The target, the molybdopterin synthase sulfur carrier subunit from Actinopolyspora: MEPERNVPTSRPEHAGGAATDSPERAPSGGVRVLVRYFAGARAAAGTAEENVEVTPAEADSGVTVSDVLRQVLAAHDARLGRVVAACSFLVDGVAVRDESTPVSDGSEVDVLPPFAGG

The starting binder, a 121-residue nanobody: QVQLQESGGGVVGPGGSLRLACAFSGRGSSTYLMAWFRQTPGEERDFVAAINKDGTSTSYGDFVEGRFTITRDNAKNTVNLQMNFLKPEDTADYYCAAQRPRPYGIADLYWGQGTQVTVSS

Co-folded model of the target and the binder:
């Protein structure tokens, strides 16, 4: 036995034996997304970034940008809502064309206000 | 859809100047907000400069420190970035971007393929 410990493993449920147990992988029915706000969106959100727990619109469906935006807007006031209406978005650095774009657990969503003021 | 083609990148010594151009085309492209971003390998893209559709409003990233000027000519369908007093830290791929808010849905966003600027020490 290569013994960094003196207890043999007879627990079949611990395959892989990660140093950290991950009982809260994603919360039930959702994913965790890092949302980053730039320029006027940052001022309106009151933070440069935040982790957001996002639940899909239907059980067992995937999470989309629409779901992320709904959660963000529910957690903030109308100020952010007005700014977001004019924004473009990146998911993991890739430009979003429509709100049905899928978002994975651990993804990063960037909120980009208009490049220049009008 | 909007098409973007950058040009004007190259190699220049410190303190030198370059002028980047972005040719833009496509339906309604003259109504888009235009910007330049830059990126070094392994890093996020940095905002460089932006200009609104008629050229009356511009903005610049803090690191620009007055050295760059963005201009736009809708008759020629071009956006230019004049870069003066270049530093080795300005070495990057430079990307043109086009953005337009929509009455509904997510704002349009398009990128070019980039043009390399190298400031040799």
């Amino acid at each position: 036995m290569e013994p960094e410990r003196n207890v043999p493993t007879s627990r079949p449920e611990h395959a892989g034996g990660a140093a950290t147990d991950s009982p809260e992988r994603a919360p039930s029915g959702g994913v965790r997304v890092l949302v980053r706000y730039f320029a006027g969106a940052r001022a309106a959100a009151g933070t440069a970034e935040e982790n957001v727990e996002v639940t899909p619109a239907e059980a067992d469906s995937g999470v989309t940008v629409s779901d992320v935006l709904r959660q963000v807007l529910a957690a903030h006031d109308a100020r952010l809502g007005r700014v977001v209406a004019a924004c473009s978005f990146l998911v993991d650095g890739v430009a979003v064309r429509d709100e049905s774009t899928p978002v994975s657990d651990g993804s990063e969503v960037d909120v980009l206000p208009p490049f220049a003021g009008g | 859809q909007v098409q973007l083609q950058e040009s004007g990148g190259g190699v220049v010594g410190p303190g030198g100047s370059l002028r980047l151009a972005c040719a833009f085309s496509g339906r309604g492209s003259s109504t888009y907000l235009m910007a330049w971003f830059r990126q070094t390998p392994g890093e996020e893209r940095d905002f460089v400069a932006a200009i609104n559709k008629d050229g009356t409003s511009t903005s610049y990233g803090d690191f620009v420190e007055g050295r760059f000027t963005i201009t736009r000519d809708n008759a020629k369908n071009t956006v230019n970035l004049q870069m003066n007093f270049l530093k080795p830290e300005d070495t990057a791929d430079y990307y043109c971007a086009a953005q337009r808010p929509r009455p509904y849905g997510i704002a349009d966003l398009y990128w070019g393929q980039g043009t390399q600027v190298t400031v040799s020490s």

The site spanned the target's C-terminal tail, Pro113 to Gly118, the strand holding Ser88 to Leu90, and neighboring loops and helices. The nanobody gathered several side chains around target Phe115 and laid its CDR3 along the strand. Residues are numbered sequentially along each chain, not by an antibody scheme, and every replacement is in the binder. All structures and binding outcomes here were computed, with no measured affinities behind them.

The first design was Leu109Val/Tyr110Leu, in CDR3. Leu109 had rested against target Ser88, Ala95 and Phe115, its backbone hydrogen-bonded to Arg97, while Tyr110 lay against that same arginine. Predicted affinity fell relative to the start, and no reliable binding arrangement emerged. Shorter reach at 109 or loss of the ring at 110 could have been responsible.

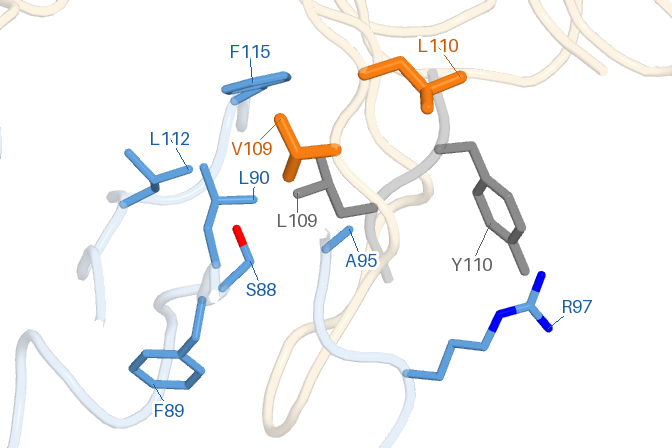
Leu109Val/Tyr110Leu near target Ser88, Arg97 and Phe115, with old side chains in gray, new ones in orange and target residues in blue. Each close-up shows one of several predicted models, with close polar atoms joined by dashes; a bond that most other predictions lack is treated as absent in the text.

Leu33Asn/Ile51Gln changed a CDR1 leucine that touched target Pro114 and Phe115, and a CDR2 isoleucine that grazed Ala116. It outperformed the start in silico and became the best design so far. Asn33 met target Phe115 and Gly118, while Gln51 stayed peripheral. Binder Ala50 and Asn52 gained contacts with the tail, and Ser57 hydrogen-bonded to the backbone of target Ala116. More polar surroundings may have suited the tail's exposed backbone, though neither replacement can be credited alone.

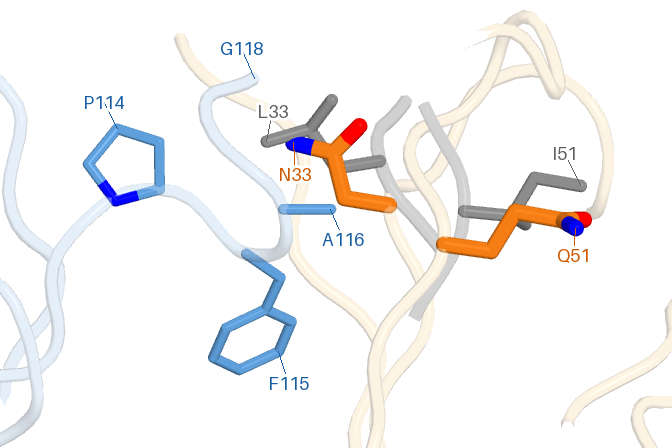
Leu33Asn/Ile51Gln beside target Pro114, Phe115, Ala116 and Gly118.

On that new base came Ala50Ile/Leu109Ile. Ala50 had sat against target Phe115 and Ala116, and Leu109 against Ser88, Leu90, Ala95 and Phe115. Predicted affinity dropped sharply, leaving the complex uncertain. Both replacements put a branch next to the backbone, and either might have crowded the phenylalanine.

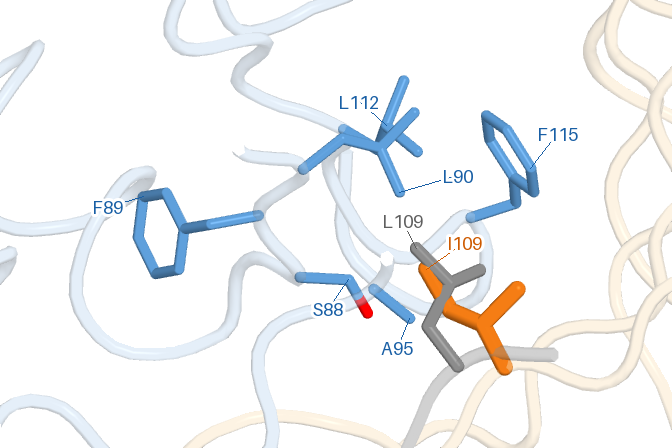
Leu109Ile among target Ser88, Leu90, Ala95 and Phe115.

In Ile106Val/Ala107Thr, the outgoing isoleucine had touched target Phe89, Asp98 and Glu99, and the alanine had touched Ser88. The design underperformed badly in silico and found no dependable placement. Valine offers less surface and threonine needs more room, so either could have upset CDR3's fit along the strand.

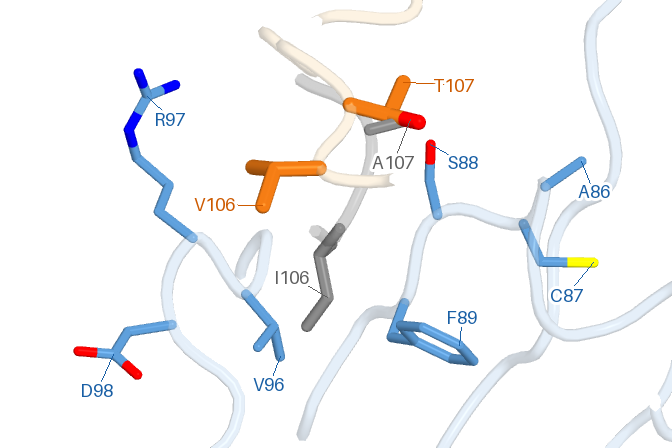
Ile106Val/Ala107Thr near target Cys87, Ser88, Phe89 and Asp98.

Ser59Phe/Tyr110Gln replaced a serine that just brushed target Ala116 and a tyrosine that both leaned on and hydrogen-bonded to Arg97. A large fall in predicted affinity followed, with no trustworthy model of the complex. An aromatic ring stacks well with arginine, so losing it was one plausible cost; a rigid ring at 59 was another.

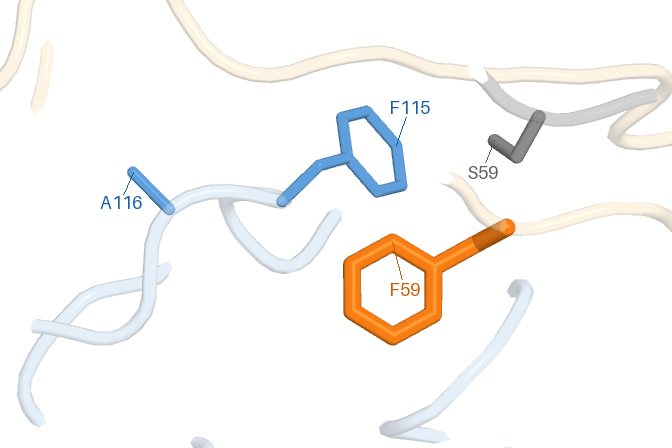
Ser59Phe beside target Phe115 and Ala116.

Ala50Ile was then tried by itself, at the methyl group facing target Phe115 and Ala116. It fared far worse in silico than the best design so far, and its docking was unresolved. This replacement was therefore damaging without any change at 109, probably because the tail left too little space for isoleucine.

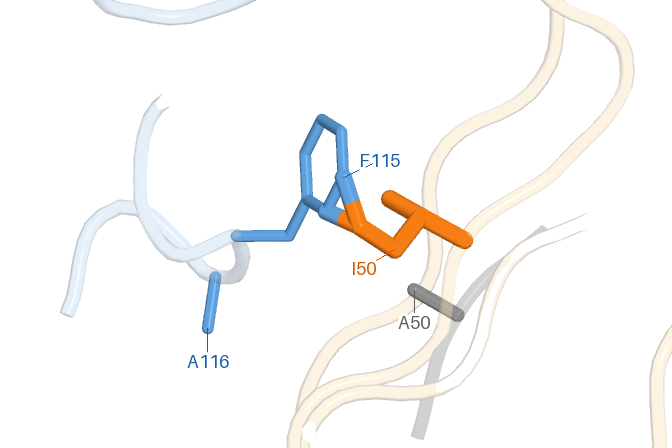
Ala50Ile facing target Phe115 and Ala116.

Ser59Met/Pro101Glu involved two residues that had been doing little at the interface: Ser59 skimmed target Ala116, and Pro101 had no steady partner. Predicted affinity rose, and both replacements were carried forward. The binder shifted position, with Met59 settling against target Ala116 and Glu101 against Pro114. Long, flexible side chains may have helped by reaching the tail, but the pairing and the shift obscured each one's share.

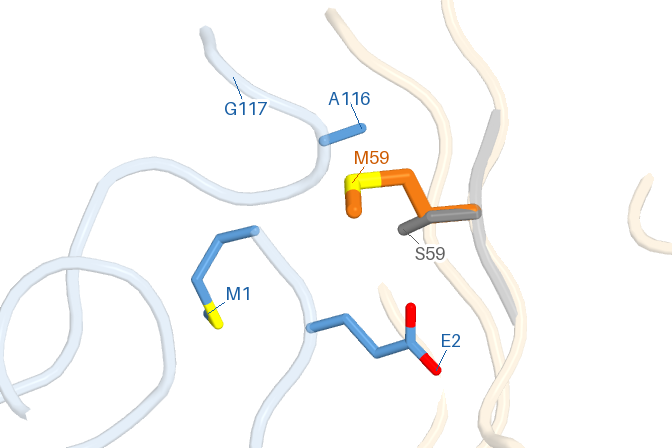
Ser59Met near target Ala116 and Gly117, with the old binder superposed on the new pose.

Next, Arg102Phe/Tyr110Phe altered two partners of target Arg97. Arg102 had hydrogen-bonded to its backbone, and Tyr110 had lain against it. The design underperformed by a wide margin in silico, and no convincing complex formed. A ring remained at 110, but both positions lost polar groups, which may have mattered beside a charged residue.

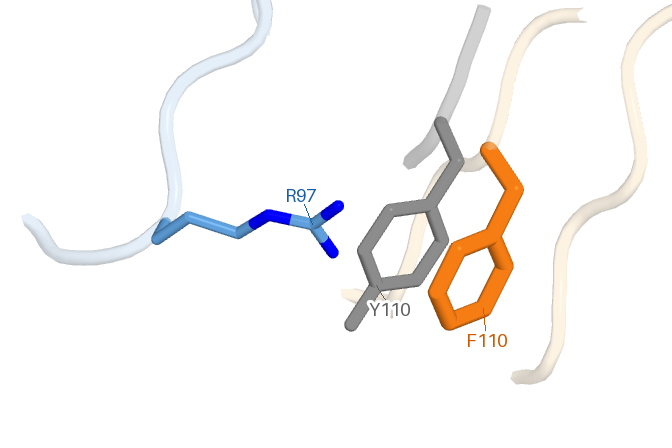
Tyr110Phe next to target Arg97.

For Asn52Tyr/Gly105Asp, the starting points were an asparagine that touched target Ala116 and Gly118, hydrogen-bonding to the latter's backbone, and a glycine in faint contact with Ala85. Predicted affinity fell steeply, and the binder's position became uncertain. Tyrosine may have been too bulky for the tail's tip, or aspartate may have restricted a bend in CDR3.

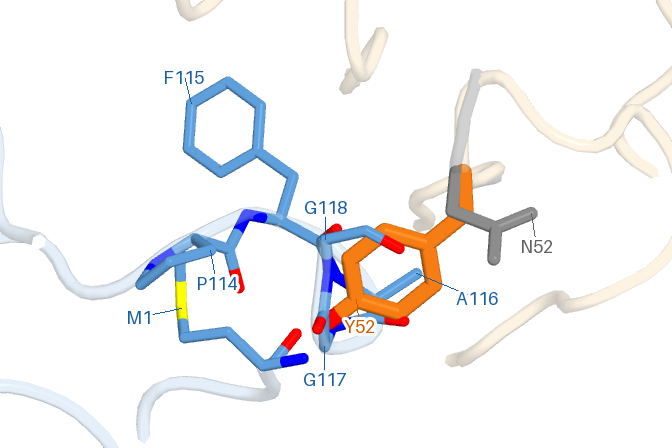
Asn52Tyr near target Ala116, Gly117 and Gly118, with the variant superposed on the earlier design's pose.

Asn52Thr changed only that partner of target Ala116 and Gly118. This too underperformed heavily in silico, without a credible docking. Since threonine is small and polar, bulk could not be the whole story at 52. The reach and hydrogen-bonding geometry of asparagine's amide seemed to matter.

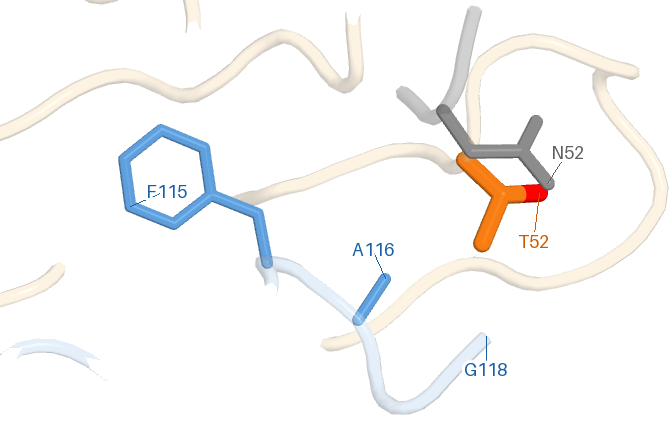
Asn52Thr beside target Ala116 and Gly118.

Leu109Gly removed the side chain lying among target Ser88, Leu90, Ala95 and Phe115, at a residue whose backbone bonded to Arg97. The loss in predicted affinity was large, and the complex could not be modelled with confidence. Leucine probably filled a hydrophobic space between strand and tail, which glycine would leave empty while also loosening the loop.

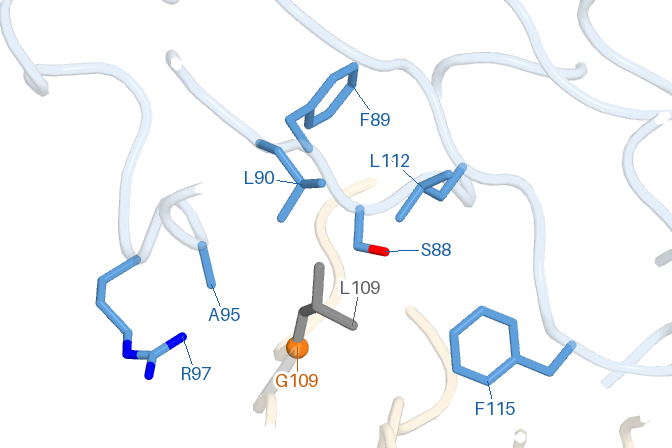
Leu109Gly among target Ser88, Leu90, Ala95 and Phe115, with the variant superposed on the earlier design's pose.

Met34Phe/Arg102Phe combined a position at the fringe of target Phe115 with the arginine bonded to the backbone of Arg97. Predicted affinity fell. Phe34 remained marginal, and Phe102 lost the hydrogen bond and only grazed target Ala85, which may explain the decline. The earlier pairing of Arg102Phe with Tyr110Phe had fared worse still, hinting that the tyrosine's hydroxyl was useful.

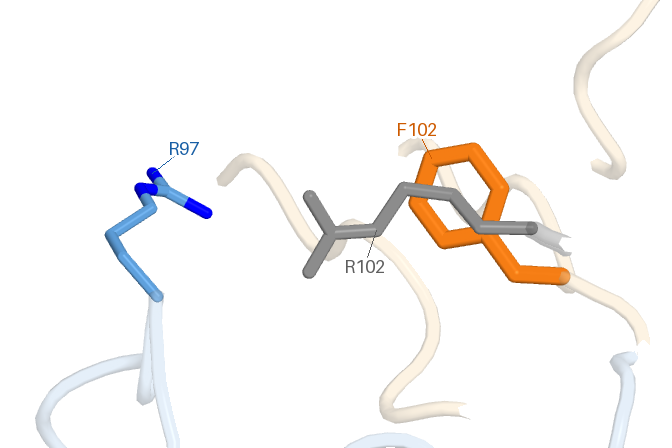
Arg102Phe near target Arg97.

Ser57Trp/Ala107Arg enlarged two small residues. Ser57 had hydrogen-bonded to the backbone of target Ala116, while Ala107 touched Ser88 and made a backbone-to-backbone hydrogen bond with Cys87. The design fell far short in silico and had no well-defined binding mode. Such bonds need close approach, which either large side chain could have prevented, and tryptophan also lacked serine's hydroxyl.

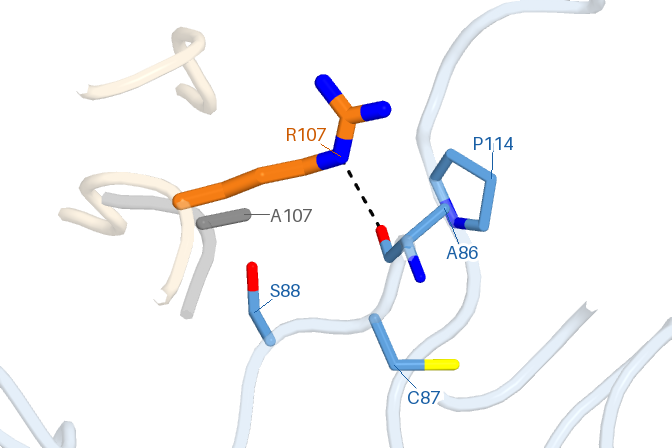
Ala107Arg near target Ala86, Cys87, Ser88 and Pro114.

Ala50Val made a smaller addition than isoleucine at the position against target Phe115 and Ala116. Once more predicted affinity plunged, and the docking was unreliable. Apparently even two extra carbons were more than this spot could hold.

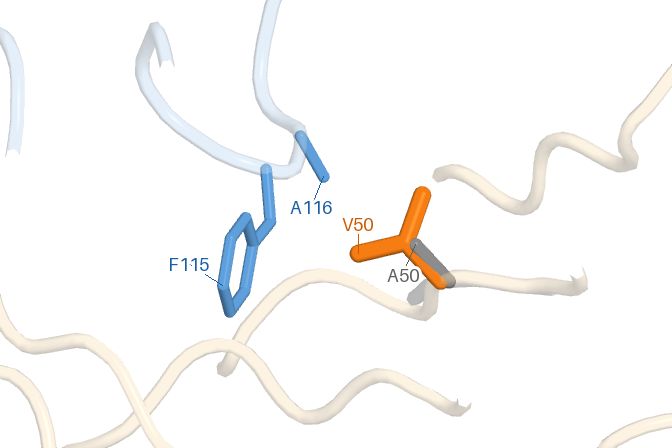
Ala50Val facing target Phe115 and Ala116.

With Ile106Tyr, an aromatic ring replaced the side chain touching target Phe89, Asp98 and Glu99. Predicted affinity rose substantially, making this the best design so far. Tyr106 kept Phe89 and Glu99, gave up Asp98, and reached the target's helical residues Leu69, Val84 and Ala85. In the binder's framework, Phe37 gained target Phe38 and Leu112, and Arg45 gained Leu90. The ring probably covered a hydrophobic patch beyond isoleucine's reach and helped seat the rest of the nanobody.

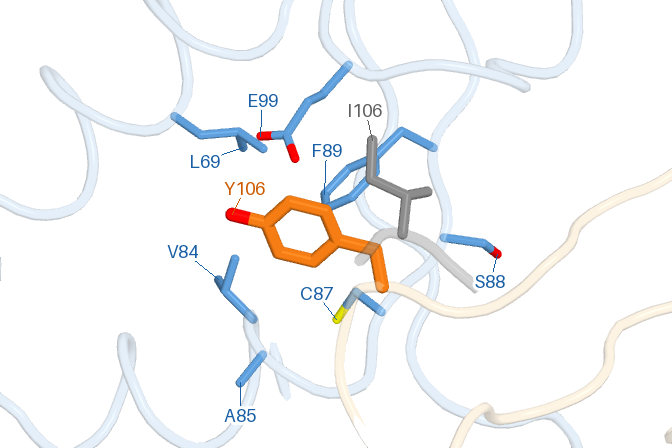
Ile106Tyr among target Leu69, Val84, Ala85, Phe89 and Glu99.

Asn33Gly/Gln51Ile removed the side chain touching target Phe115 and Gly118 and restored the original isoleucine where glutamine had brushed Ala116. It greatly underperformed the Tyr106 design in silico. Both new residues made only glancing contact with the tail. Binder Phe47 picked up target Phe38, but Asn52 lost its hold on Gly118, and Arg45 lost a salt bridge to target Asp110. The original pair, or one of them, had probably helped keep the tail's tip in place.

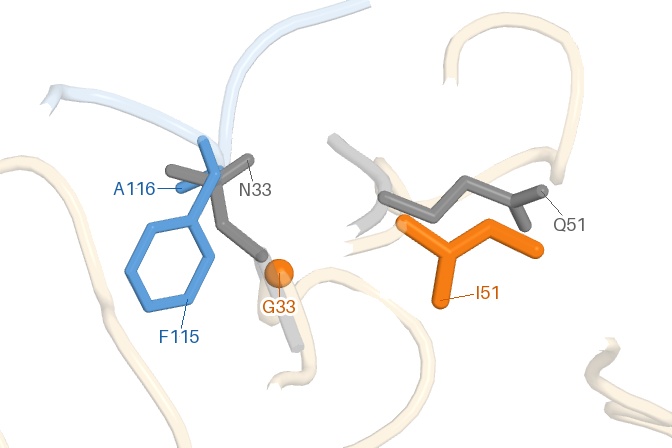
Asn33Gly/Gln51Ile near target Phe115 and Ala116, with the old binder superposed on the new pose.

In Ala98Ile/Glu101His, the alanine had been at the edge of target Phe115 and the glutamate against Pro114. Predicted affinity went down a long way. Ile98 added little, His101 found no lasting partner, and binder Phe37 lost target Phe38 and Leu112. Those losses seemingly outweighed a regained hydrogen bond from Arg102 to target Arg97, and relief of the like-charge approach between binder Glu44 and target Glu49.

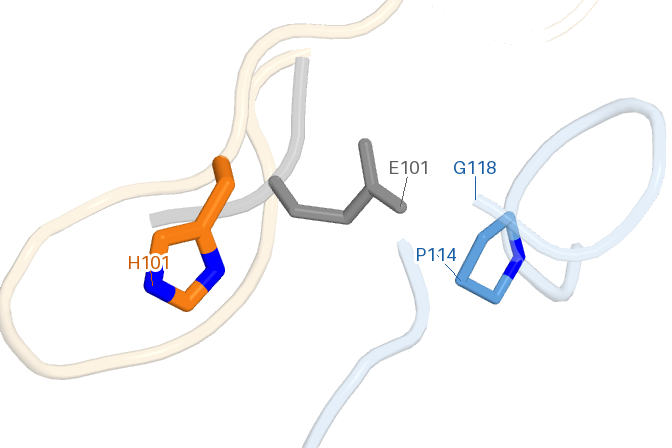
Glu101His near target Pro114 and Gly118.

Gln99Trp/Glu101Trp changed two residues touching target Pro114. Gln99 also lay against Phe115 and hydrogen-bonded to Ser88 and the backbones of Leu112, Pro113 and Phe115. The design underperformed severely in silico, with no believable bound arrangement. Tryptophan could hardly reproduce that amide's network, although the second ring may have contributed too.

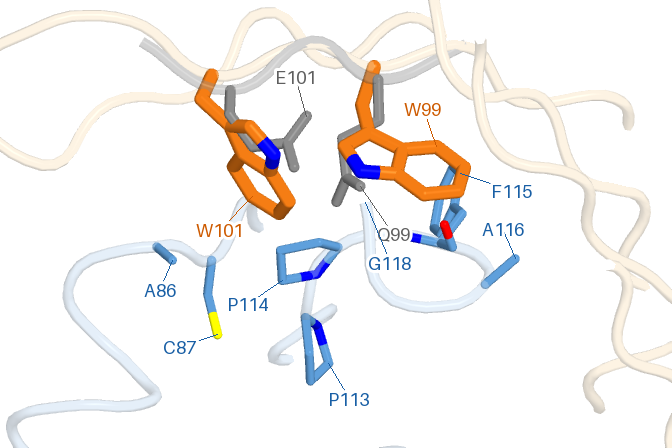
Gln99Trp/Glu101Trp near target Pro113, Pro114 and Phe115, with the variant superposed on the earlier design's pose.

Glu101Tyr/Tyr106Pro exchanged the glutamate on target Pro114 and the ring spanning Leu69, Val84, Ala85, Phe89 and Glu99. Predicted affinity fell. Tyr101 had no stable contact, and Pro106 touched target Phe89, Asp98 and Glu99, much as isoleucine had. Binder Arg102 regained its bond to target Arg97, but Asn52 lay less closely against Gly118. Leaving the helical patch uncovered was probably part of the cost.

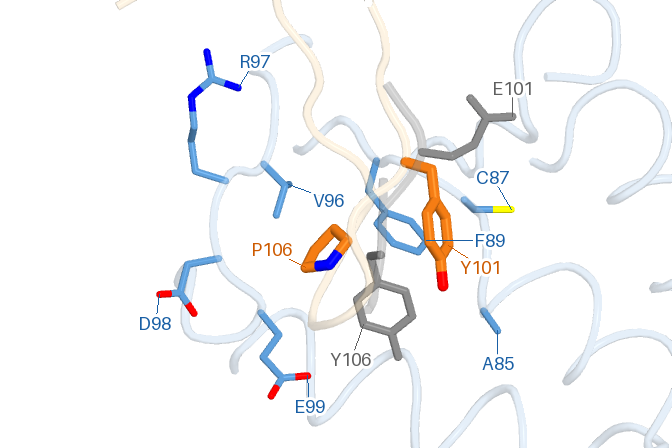
Glu101Tyr/Tyr106Pro near target Ala85, Phe89, Asp98 and Glu99.

The best design overall was thus Leu33Asn/Ile51Gln/Ser59Met/Pro101Glu/Ile106Tyr, with a confidently modelled interface and a predicted affinity far above the start.

Its sequence: QVQLQESGGGVVGPGGSLRLACAFSGRGSSTYNMAWFRQTPGEERDFVAAQNKDGTSTMYGDFVEGRFTITRDNAKNTVNLQMNFLKPEDTADYYCAAQRERPYGYADLYWGQGTQVTVSS

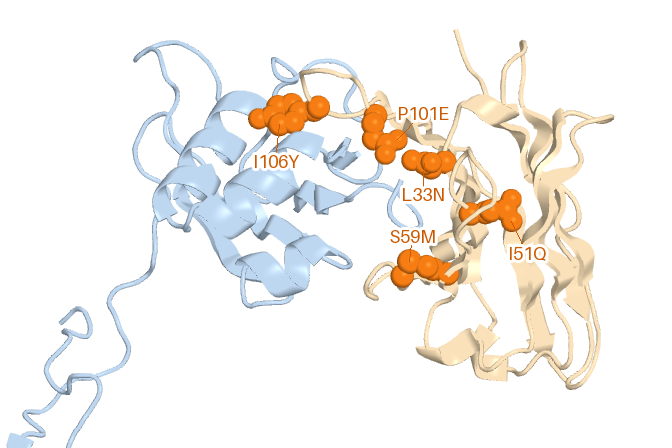
The final complex, with the target in pale blue, the binder in pale orange and side chains that differ from the start as orange spheres.

For this target, the predictions favored a snug enclosure around its Phe115, lined by binder Ala35, Phe37, Ala50, Ala97 and Leu109. Position 50 needed to stay small, and 109 did best as leucine. Along the target's tail, they favored polar side chains that could bond to backbone: Asn52, Ser57 and Gln99, with direct support clearest for Asn52. Asn33 with Gln51, and Met59 with Glu101, helped as pairs. On the strand side, the preferred binder had a tyrosine at 106 reaching target Leu69, Val84 and Ala85, a small Ala107 paired with the backbone of target Cys87, and Tyr110 against target Arg97.

The predictions argued most directly against branched side chains at 50, threonine at 52 and glycine at 109. Rings at 52, 57, 59, 99, 101 or 102 also accompanied losses, though always alongside another replacement. Added bulk paid off most clearly at 106, where hydrophobic target surface lay within reach.